# Shaping a nanobody against a Rhodococcus EthD domain-containing protein

The target is an EthD domain-containing protein from an unclassified Rhodococcus.

Target sequence: MVKLIILIKRRPDITHAEFRDRYERHASLALNYLKDVLIDYRRSYPVKEHPYMSAETGIEPSQFEYDVVTEMRLRSKEDLNVLFSILAEPKVKEVIRADGETFQDPTSIRILVCEEERSKLSDDTVTF

Starting nanobody, numbered sequentially along the chain: EVQLVESGGGLVQAGGSLRLSCVASGIISDDTVMAWYRQPPGNERDWVATILGDYTSYADSVKGRFTVSRDNAKNTLYLQMNSLEPEDTATYYCWDWIRDIWGQGTLVTVSS

The predicted pose of the binder on its target:
């Protein structure tokens, strides 16, 4: 299993709420091109305050500089080639880039290629 | 401002080899998504290869013959082209995928 982790900052002239709203729409747009190659697509927005962040737990609010952690999961390294080939098409690149520029700071983007390990857990939805 | 400059193009006989270089005026790193494209005479620009960190990907037409690499200390992207065919004749461009910055291109001509 291969995972891309993508770190993005919002444009300084929009709010965190606006960034999240626009990015969720951007994700839907991106799936028009990527749905056949991705097996999972997630956006995690860091929270500033959490009920369990206190002196008792020792967990501090995040000092993380990015506004989102995006995860794209693929079956294999071969599917990573497919992903980049799709994103390299001029029409796809133009659509994705033009939309992204409305809410993200393109100079902030960091991309990590990860090998993912997952624990096998009992499915909570299966009751016996 | 980051600028990209390609070099190393020229005339080569079929079966020969060339190494293209792309020098960036700014810093490139393992986080930078870089790519090679080529534009054959009278045709659209085609994707050739992408590099991100240690990961590389190639168009089917060049797989096994071309190798993309990076030297971060020199801010330089390379394309090693082996077993060249006349169909590889094109202007080759390097590209910073995230910043959407293209080089000026370097012409490669492969003769029979």
């Amino acid at each position: 299993m291969v995972k891309l982790i993508i770190l993005i900052k919002r444009r300084p002239d929009i709010t965190h709420a606006e960034f999240r709203d626009r990015y969720e729409r951007h994700a839907s747009l991106a799936l028009n091109y990527l749905k056949d190659v991705l097996i999972d697509y997630r956006r995690s927005y860091p929270v500033k305050e959490h009920p369990y962040m206190s002196a008792e737990t020792g967990i501090e609010p995040s000092q993380f500089e990015y506004d989102v952690v995006t995860e794209m999961r693929l079956r294999s390294k071969e599917d990573l080639n497919v992903l980049f080939s799709i994103l390299a098409e001029p029409k796809v690149k133009e659509v994705i880039r033009a939309d992204g520029e409305t809410f993200q700071d393109p100079t902030s983007i960091r991309i990590l290629v990860c090998e993912e390990e997952r624990s096998k857990l009992s499915d909570d939805t299966v009751t016996f | 401002e980051v600028q990209l400059v390609e070099s190393g193009g020229g005339l080569v006989q079929a079966g020969g080899s060339l190494r293209l270089s792309c020098v960036a005026s700014g810093i490139i790193s393992d986080d930078t998504v870089m790519a090679w494209y080529r534009q054959p005479p009278g045709n659209e620009r085609d994707w050739v290869a992408t590099i991100l960190g240690d990961y590389t990907s190639y168009a089917d037409s060049v797989k096994g013959r071309f190798t993309v690499s990076r030297d971060n200390a020199k801010n330089t992207l390379y394309l090693q082209m082996n077993s060249l065919e006349p169909e590889d004749t094109a202007t080759y461009y390097c590209w910073d995928w995230i910043r959407d910055i293209w080089g000026q291109g370097t012409l490669v001509t492969v003769s029979s």

None of these binders has been made or assayed, so every structure and binding effect is a prediction.

## The CDR2 and CDR3 contacts

Binder Val33 grazes target Phe84 and Ile111, Tyr55 rests against target Lys77, Leu80 and Val113, and Asp100 forms salt bridges with target Lys93 and Arg97. What does p.Val33Thr/p.Tyr55Phe/p.Asp100Glu do?

Predicted affinity falls, so the starting design remains the template, the best design so far. The mutant cannot be placed reliably, leaving no contacts to show which of these conservative substitutions matters.

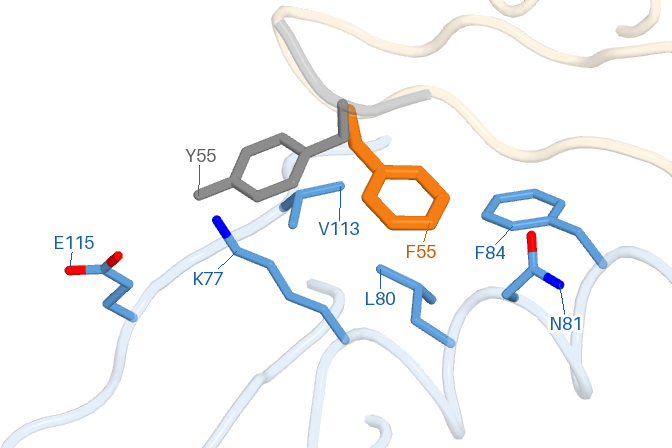
The p.Tyr55Phe site, with the old side chain gray, the new one orange, and target residues including Lys77, Leu80 and Val113 blue. These views use one predicted model apiece and draw its polar contacts as dashes; the text goes by what most predictions agree on, which may be fewer bonds.

In CDR3, binder Trp97 leans on target Leu87. How does p.Trp97Met fare?

It is predicted to be tolerated, with little change, and the template stays. Methionine meets target Phe84 instead, suggesting that one hydrophobic contact replaces another.

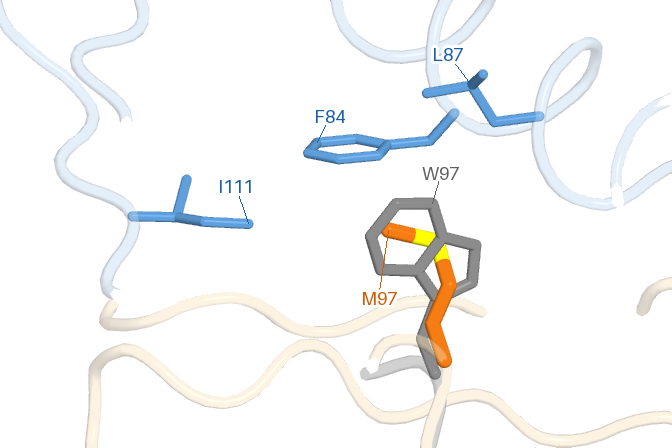
The p.Trp97Met site beside target Phe84, Leu87 and Ile111.

Binder Asp31 pairs with target Arg110, Leu52 touches target Phe84, Ile111 and Val113, and Tyr55 covers target Lys77, Leu80 and Val113. What follows from p.Asp31Thr/p.Leu52Tyr/p.Tyr55Arg?

Predicted affinity decreases and the mutant is dropped. No dependable pose emerges, although extra bulk and a positive charge plausibly suit this largely hydrophobic patch poorly.

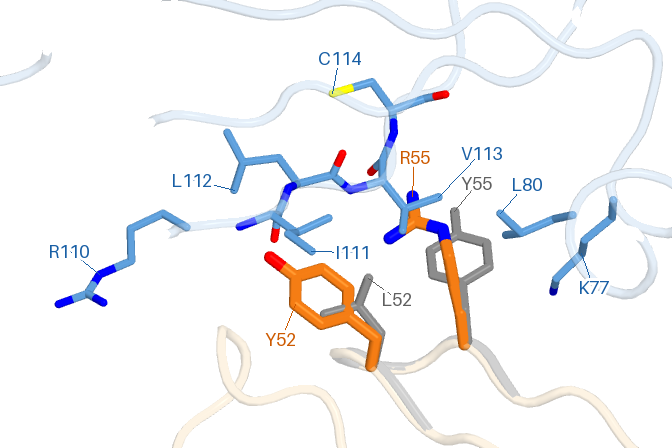
Substitutions p.Leu52Tyr/p.Tyr55Arg near target Lys77, Leu80, Ile111 and Val113.

Binder Thr50 contacts target Phe84, Tyr58 only brushes target Asn81, and Trp97 lies against target Leu87. What is the effect of p.Thr50Leu/p.Tyr58Asn/p.Trp97Ser?

The modelled interface improves greatly, and this mutant becomes the template. Leu50 keeps the Phe84 contact, Asn58 has no stable partner, and Ser97 makes a backbone hydrogen bond to target Arg97. Hydrogen bonds also appear between the backbones of binder Asp31 and target Ile111, and from binder Tyr55 to target Asn81. Leucine probably suits the aromatic ring better than threonine, and removing tryptophan may let the binder settle, but no substitution can be credited alone.

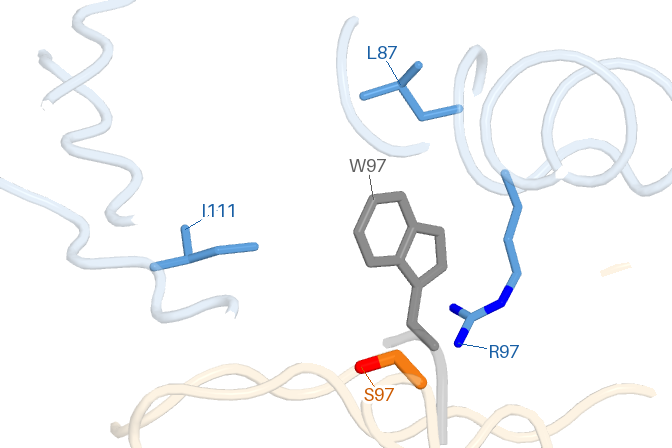
The p.Trp97Ser site with target Leu87, Arg97 and Ile111.

Binder Leu50 and Tyr55 both touch target Phe84, and the tyrosine also reaches target Lys77, Leu80, Asn81 and Val113. How does p.Leu50Ser/p.Tyr55Asn compare?

It is predicted to be severely damaging and is discarded. The binding position becomes uncertain, possibly because small polar side chains cannot cover this hydrophobic surface.

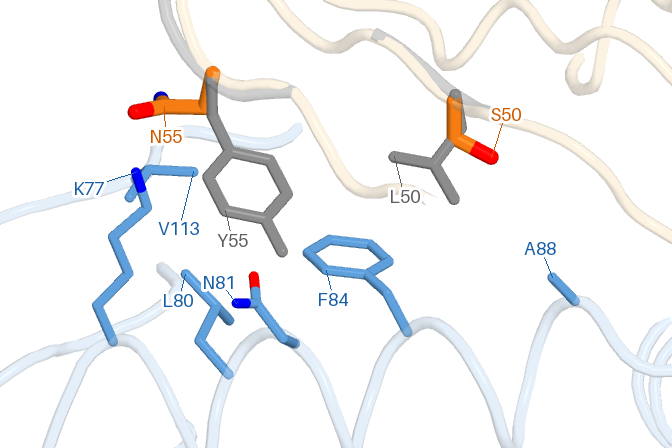
Substitutions p.Leu50Ser/p.Tyr55Asn near target Leu80, Asn81, Phe84 and Val113.

## The target strand around Arg110 and the neighbouring helix

In CDR1, binder Asp31 has a salt bridge to target Arg110 and a backbone hydrogen bond to target Ile111. What happens with p.Asp31Leu?

Predicted affinity rises, and Leu31 enters the template. The salt bridge is gone, but the backbone bond survives and leucine still lies against Arg110. Covering arginine's hydrocarbon stem may be worth more here than pairing with its charge, which requires stripping water from aspartate.

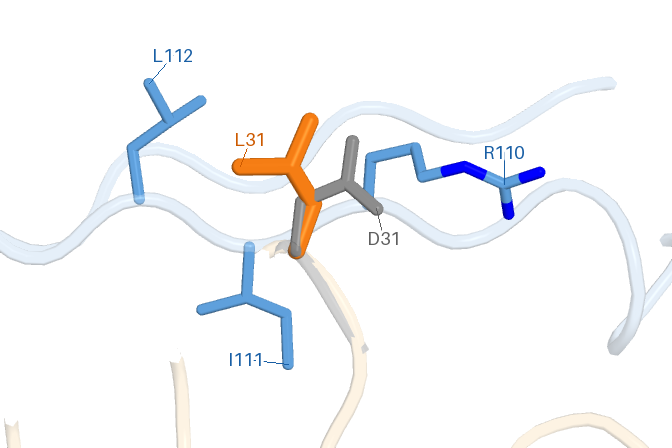
The p.Asp31Leu site beside target Arg110, Ile111 and Leu112.

Binder Thr32 touches target Arg110, Leu50 meets target Phe84, and Ser97 hydrogen-bonds to target Arg97. Where does p.Thr32Ser/p.Leu50Thr/p.Ser97Trp lead?

The modelled interface deteriorates sharply, so the template stands. The binder shifts, Ser32 and Thr50 lack steady contacts, and Trp97 sits against target Phe84, Leu87 and Ile111. Binder Tyr37 loses its hydrogen bond to target Ala88. Two substitutions restore starting residues, supporting the inference that position 50, position 97 or both drove the earlier gain.

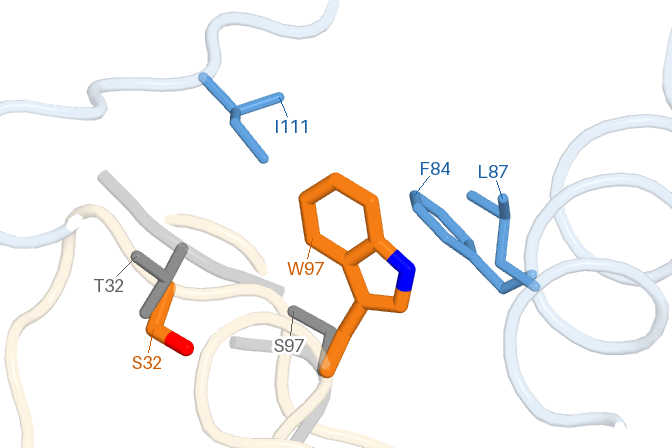
Substitutions p.Thr32Ser/p.Ser97Trp with target Phe84, Leu87 and Ile111.

Binder Leu52 rests on target Ile111 and Val113, Tyr55 engages target Leu80, Asn81, Phe84 and Val113, and Ser97 bonds to target Arg97. What comes of p.Leu52Phe/p.Tyr55Leu/p.Ser97Asp?

Predicted affinity falls steeply, and nothing is kept. Without a trustworthy pose the cause is unresolved, although CDR2 may need particular shapes as well as hydrophobicity.

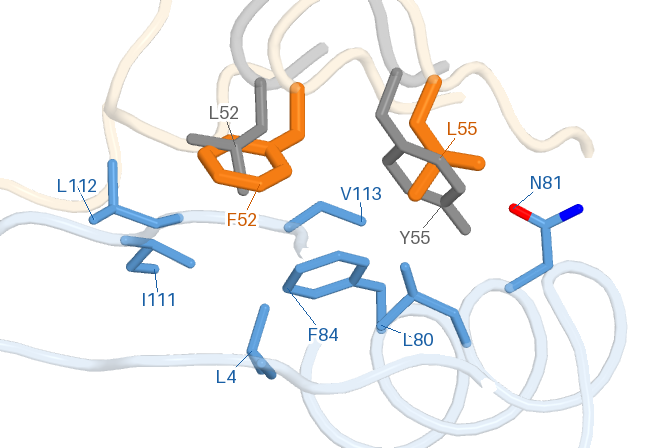
Substitutions p.Leu52Phe/p.Tyr55Leu near target Leu80, Phe84, Ile111 and Val113.

## CDR3 and the contacts around it

Binder Ser29 skims target Arg110, while Ser97 and Asp100 hold target Arg97 by a backbone hydrogen bond and a salt bridge, respectively. What does p.Ser29Ala/p.Ser97Ile/p.Asp100Ser do?

It is predicted to diminish binding greatly and is set aside. In a shifted pose, the new side chains hardly reach the target, and binder Leu31 and Tyr37 lose their bonds to the target backbone. Removing the acid may release an anchor, though that effect is not isolated.

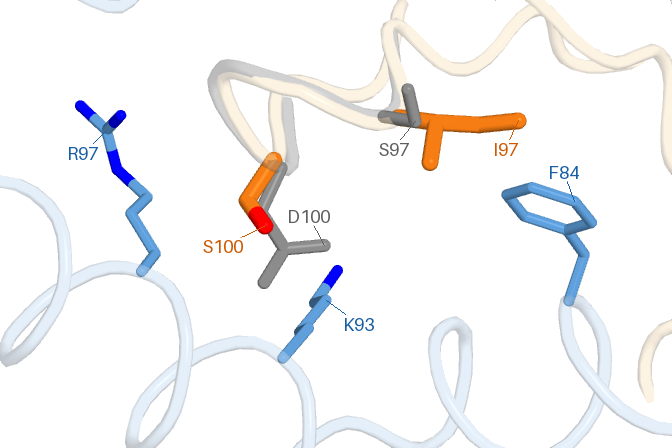
Substitutions p.Ser97Ile/p.Asp100Ser with target Phe84, Lys93 and Arg97.

Binder Trp95 lies against target Lys93, and Ser97 has its backbone bond to target Arg97. How does p.Trp95Ile/p.Ser97Tyr fare?

Predicted affinity increases, making this the template. Ile95 scarcely reaches Lys93, but Tyr97 contacts both that lysine and target Leu87, and hydrogen-bonds to the Leu87 backbone. Binder Ile98 gains contacts with target Pro106 and Ile111, and binder Arg99 with target Thr107. The smaller residue at 95 may make room for a ring with a hydrogen-bonding tip, so the substitutions could work as a pair.

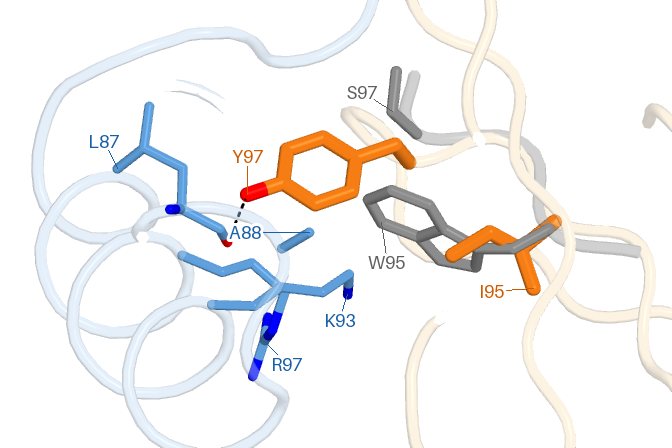
Substitutions p.Trp95Ile/p.Ser97Tyr beside target Leu87, Ala88, Lys93 and Arg97.

Binder Tyr55 covers target Leu80, Phe84 and Val113 and hydrogen-bonds to target Asn81, while Ile95 grazes target Lys93. What follows from p.Tyr55Trp/p.Ile95Glu?

The pair is predicted to be damaging and is not adopted. Trp55 keeps those neighbours and adds target Lys77, and Glu95 forms a salt bridge with Lys93. These gains perhaps fail to repay the loss of tyrosine's hydrogen bond or the cost of partly burying a charge.

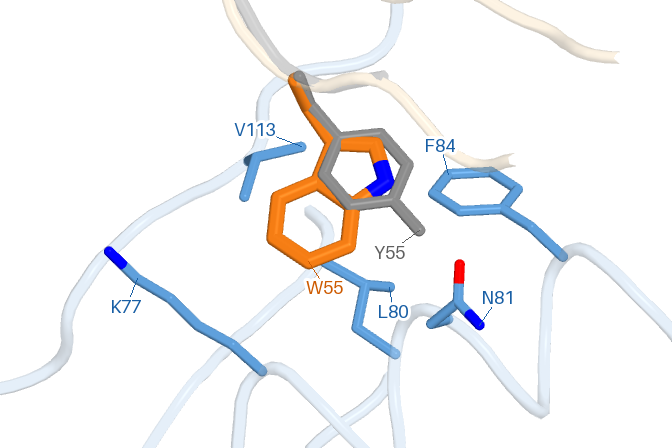
The p.Tyr55Trp site among target Lys77, Leu80, Asn81, Phe84 and Val113.

## The CDR1 edge

Binder Leu31 touches target Arg110 and Leu112, and Ser57 lightly brushes target Asn81. What is the effect of p.Leu31Tyr/p.Ser57Ile?

Predicted affinity is essentially unchanged, and the template stays. Tyr31 retains both contacts and the backbone bond to target Ile111, while Ile57 settles against Asn81 and binder Leu50 trades target Phe84 for Ala88. Position 31 seems to have room for a ring.

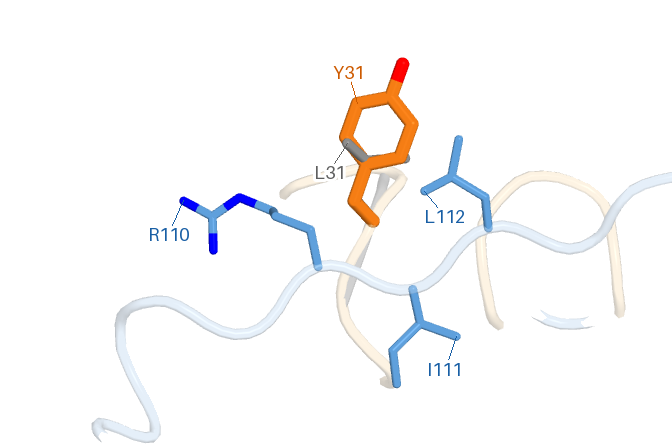
The p.Leu31Tyr site with target Arg110, Ile111 and Leu112.

Binder Ser29 makes only glancing contact with target Arg110. What happens with p.Ser29Ile?

The modelled interface deteriorates, so serine is retained. Ile29 finds no lasting partner, and binder Leu31 loses its backbone bond to target Ile111 and its contact with target Leu112. The effect is probably indirect, with the branched side chain altering the shape of CDR1.

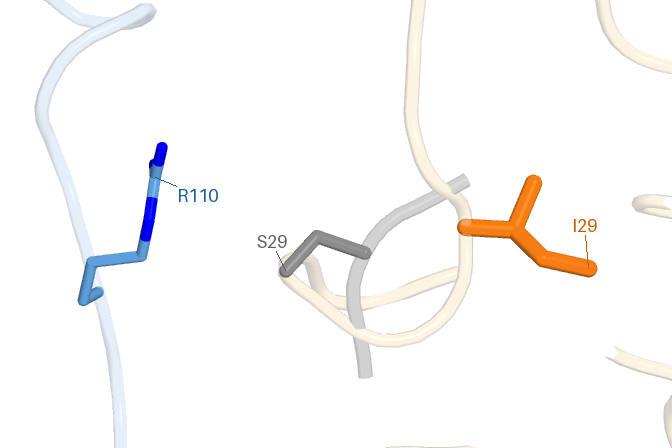
The p.Ser29Ile site near target Arg110.

## From the target's Lys93 helix to its strand

Binder Tyr97 engages target Leu87 and Lys93, Arg99 lies on target Pro106 and Thr107, and Asp100 pairs with target Lys93 and Arg97. How does p.Tyr97Gln/p.Arg99Lys/p.Asp100Lys compare?

Predicted affinity decreases sharply, and the template holds. No reliable pose is found. Repulsion between Lys100 and the two basic target residues is a reasonable guess, though losing the ring may also matter.

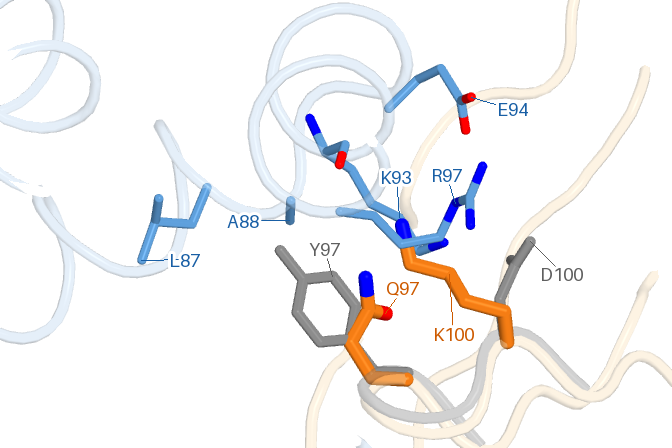
Substitutions p.Tyr97Gln/p.Asp100Lys near target Leu87, Lys93, Glu94 and Arg97.

Binder Leu52 contacts target Ile111 and Val113, while Tyr97 spans target Leu87 and Lys93. What does p.Leu52Ile/p.Tyr97Val do?

It is predicted to diminish binding and is not carried forward. Ile52 keeps Ile111 but exchanges Val113 for target Phe84, and Val97 touches only Lys93. Valine lacks tyrosine's reach and hydroxyl, a plausible cause, although the altered branching at 52 could contribute.

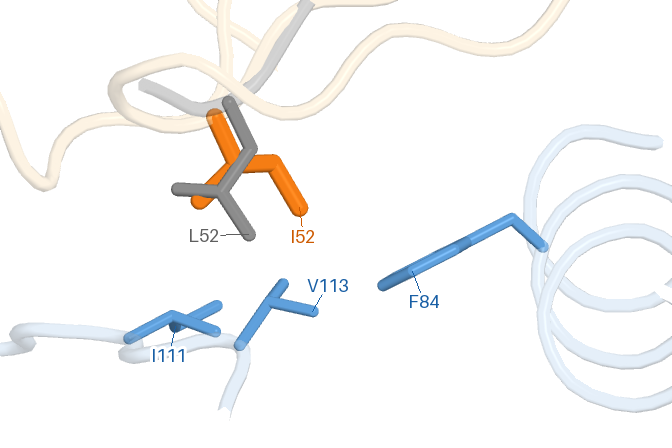
The p.Leu52Ile site beside target Phe84, Ile111 and Val113.

Binder Leu31 rests on target Arg110 and Leu112, with Leu52 and Tyr97 placed as before. What comes of p.Leu31Asp/p.Leu52Ile/p.Tyr97Val?

Predicted affinity falls relative to the template, which is kept. Asp31 regains the Arg110 salt bridge but gives up Leu112, and Ile52 and Val97 behave as in the previous mutant. The charge pair apparently cannot make up for the lost contacts.

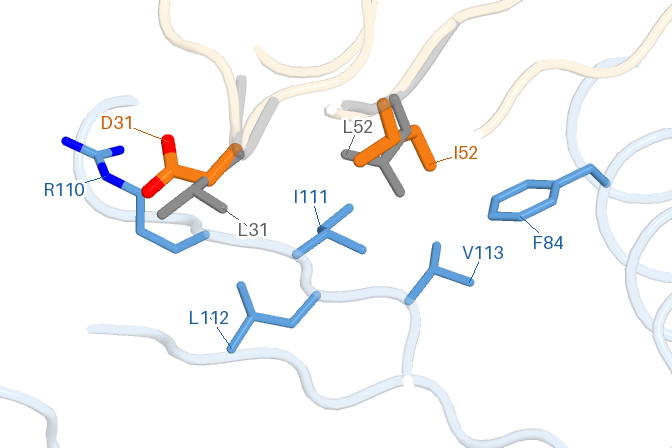
Substitutions p.Leu31Asp/p.Leu52Ile with target Phe84, Arg110, Ile111, Leu112 and Val113.

## The whole interface

The best design carries p.Asp31Leu/p.Thr50Leu/p.Tyr58Asn/p.Trp95Ile/p.Trp97Tyr. Its interface is modelled with confidence, and its predicted affinity is far above that of the starting nanobody.

Final sequence: EVQLVESGGGLVQAGGSLRLSCVASGIISDLTVMAWYRQPPGNERDWVALILGDYTSNADSVKGRFTVSRDNAKNTLYLQMNSLEPEDTATYYCIDYIRDIWGQGTLVTVSS

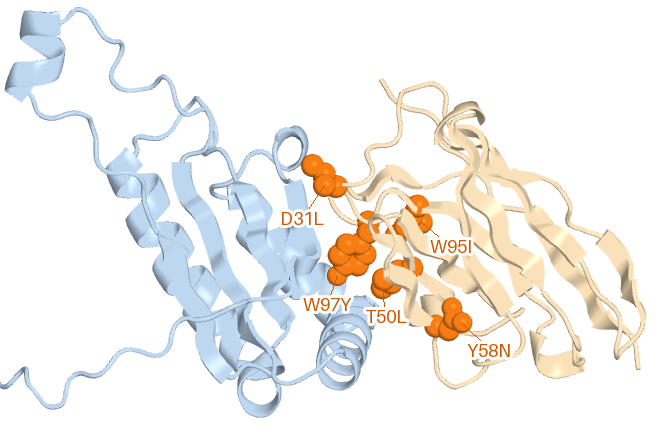
The final complex, with the target pale blue, the binder pale orange, and side chains that differ from the start as orange spheres.

The predictions favor a binder that covers the target's hydrophobic surface and hydrogen-bonds to its backbone. In CDR1, they prefer leucine to aspartate at 31, with the backbone bonded to target Ile111. In CDR2, they favor aliphatic Leu50 and Leu52 with aromatic Tyr55, together covering target Leu80, Phe84, Ile111 and Val113. Framework Tyr37 and Trp47, never varied, add contacts around target Ala88.

In CDR3, the favored arrangement combines Ile95 with a Tyr97 that bonds to target Leu87, keeps Ile98 and Arg99 against target Pro106, and presents acidic Asp100 to target Lys93 and Arg97.

The predictions argue against isoleucine at binder position 29 and against assuming that an added salt bridge helps. They also disfavor small polar residues at binder position 50 and every tested replacement of Leu52, Tyr55 or Asp100, although this evidence comes entirely from mutants with several substitutions.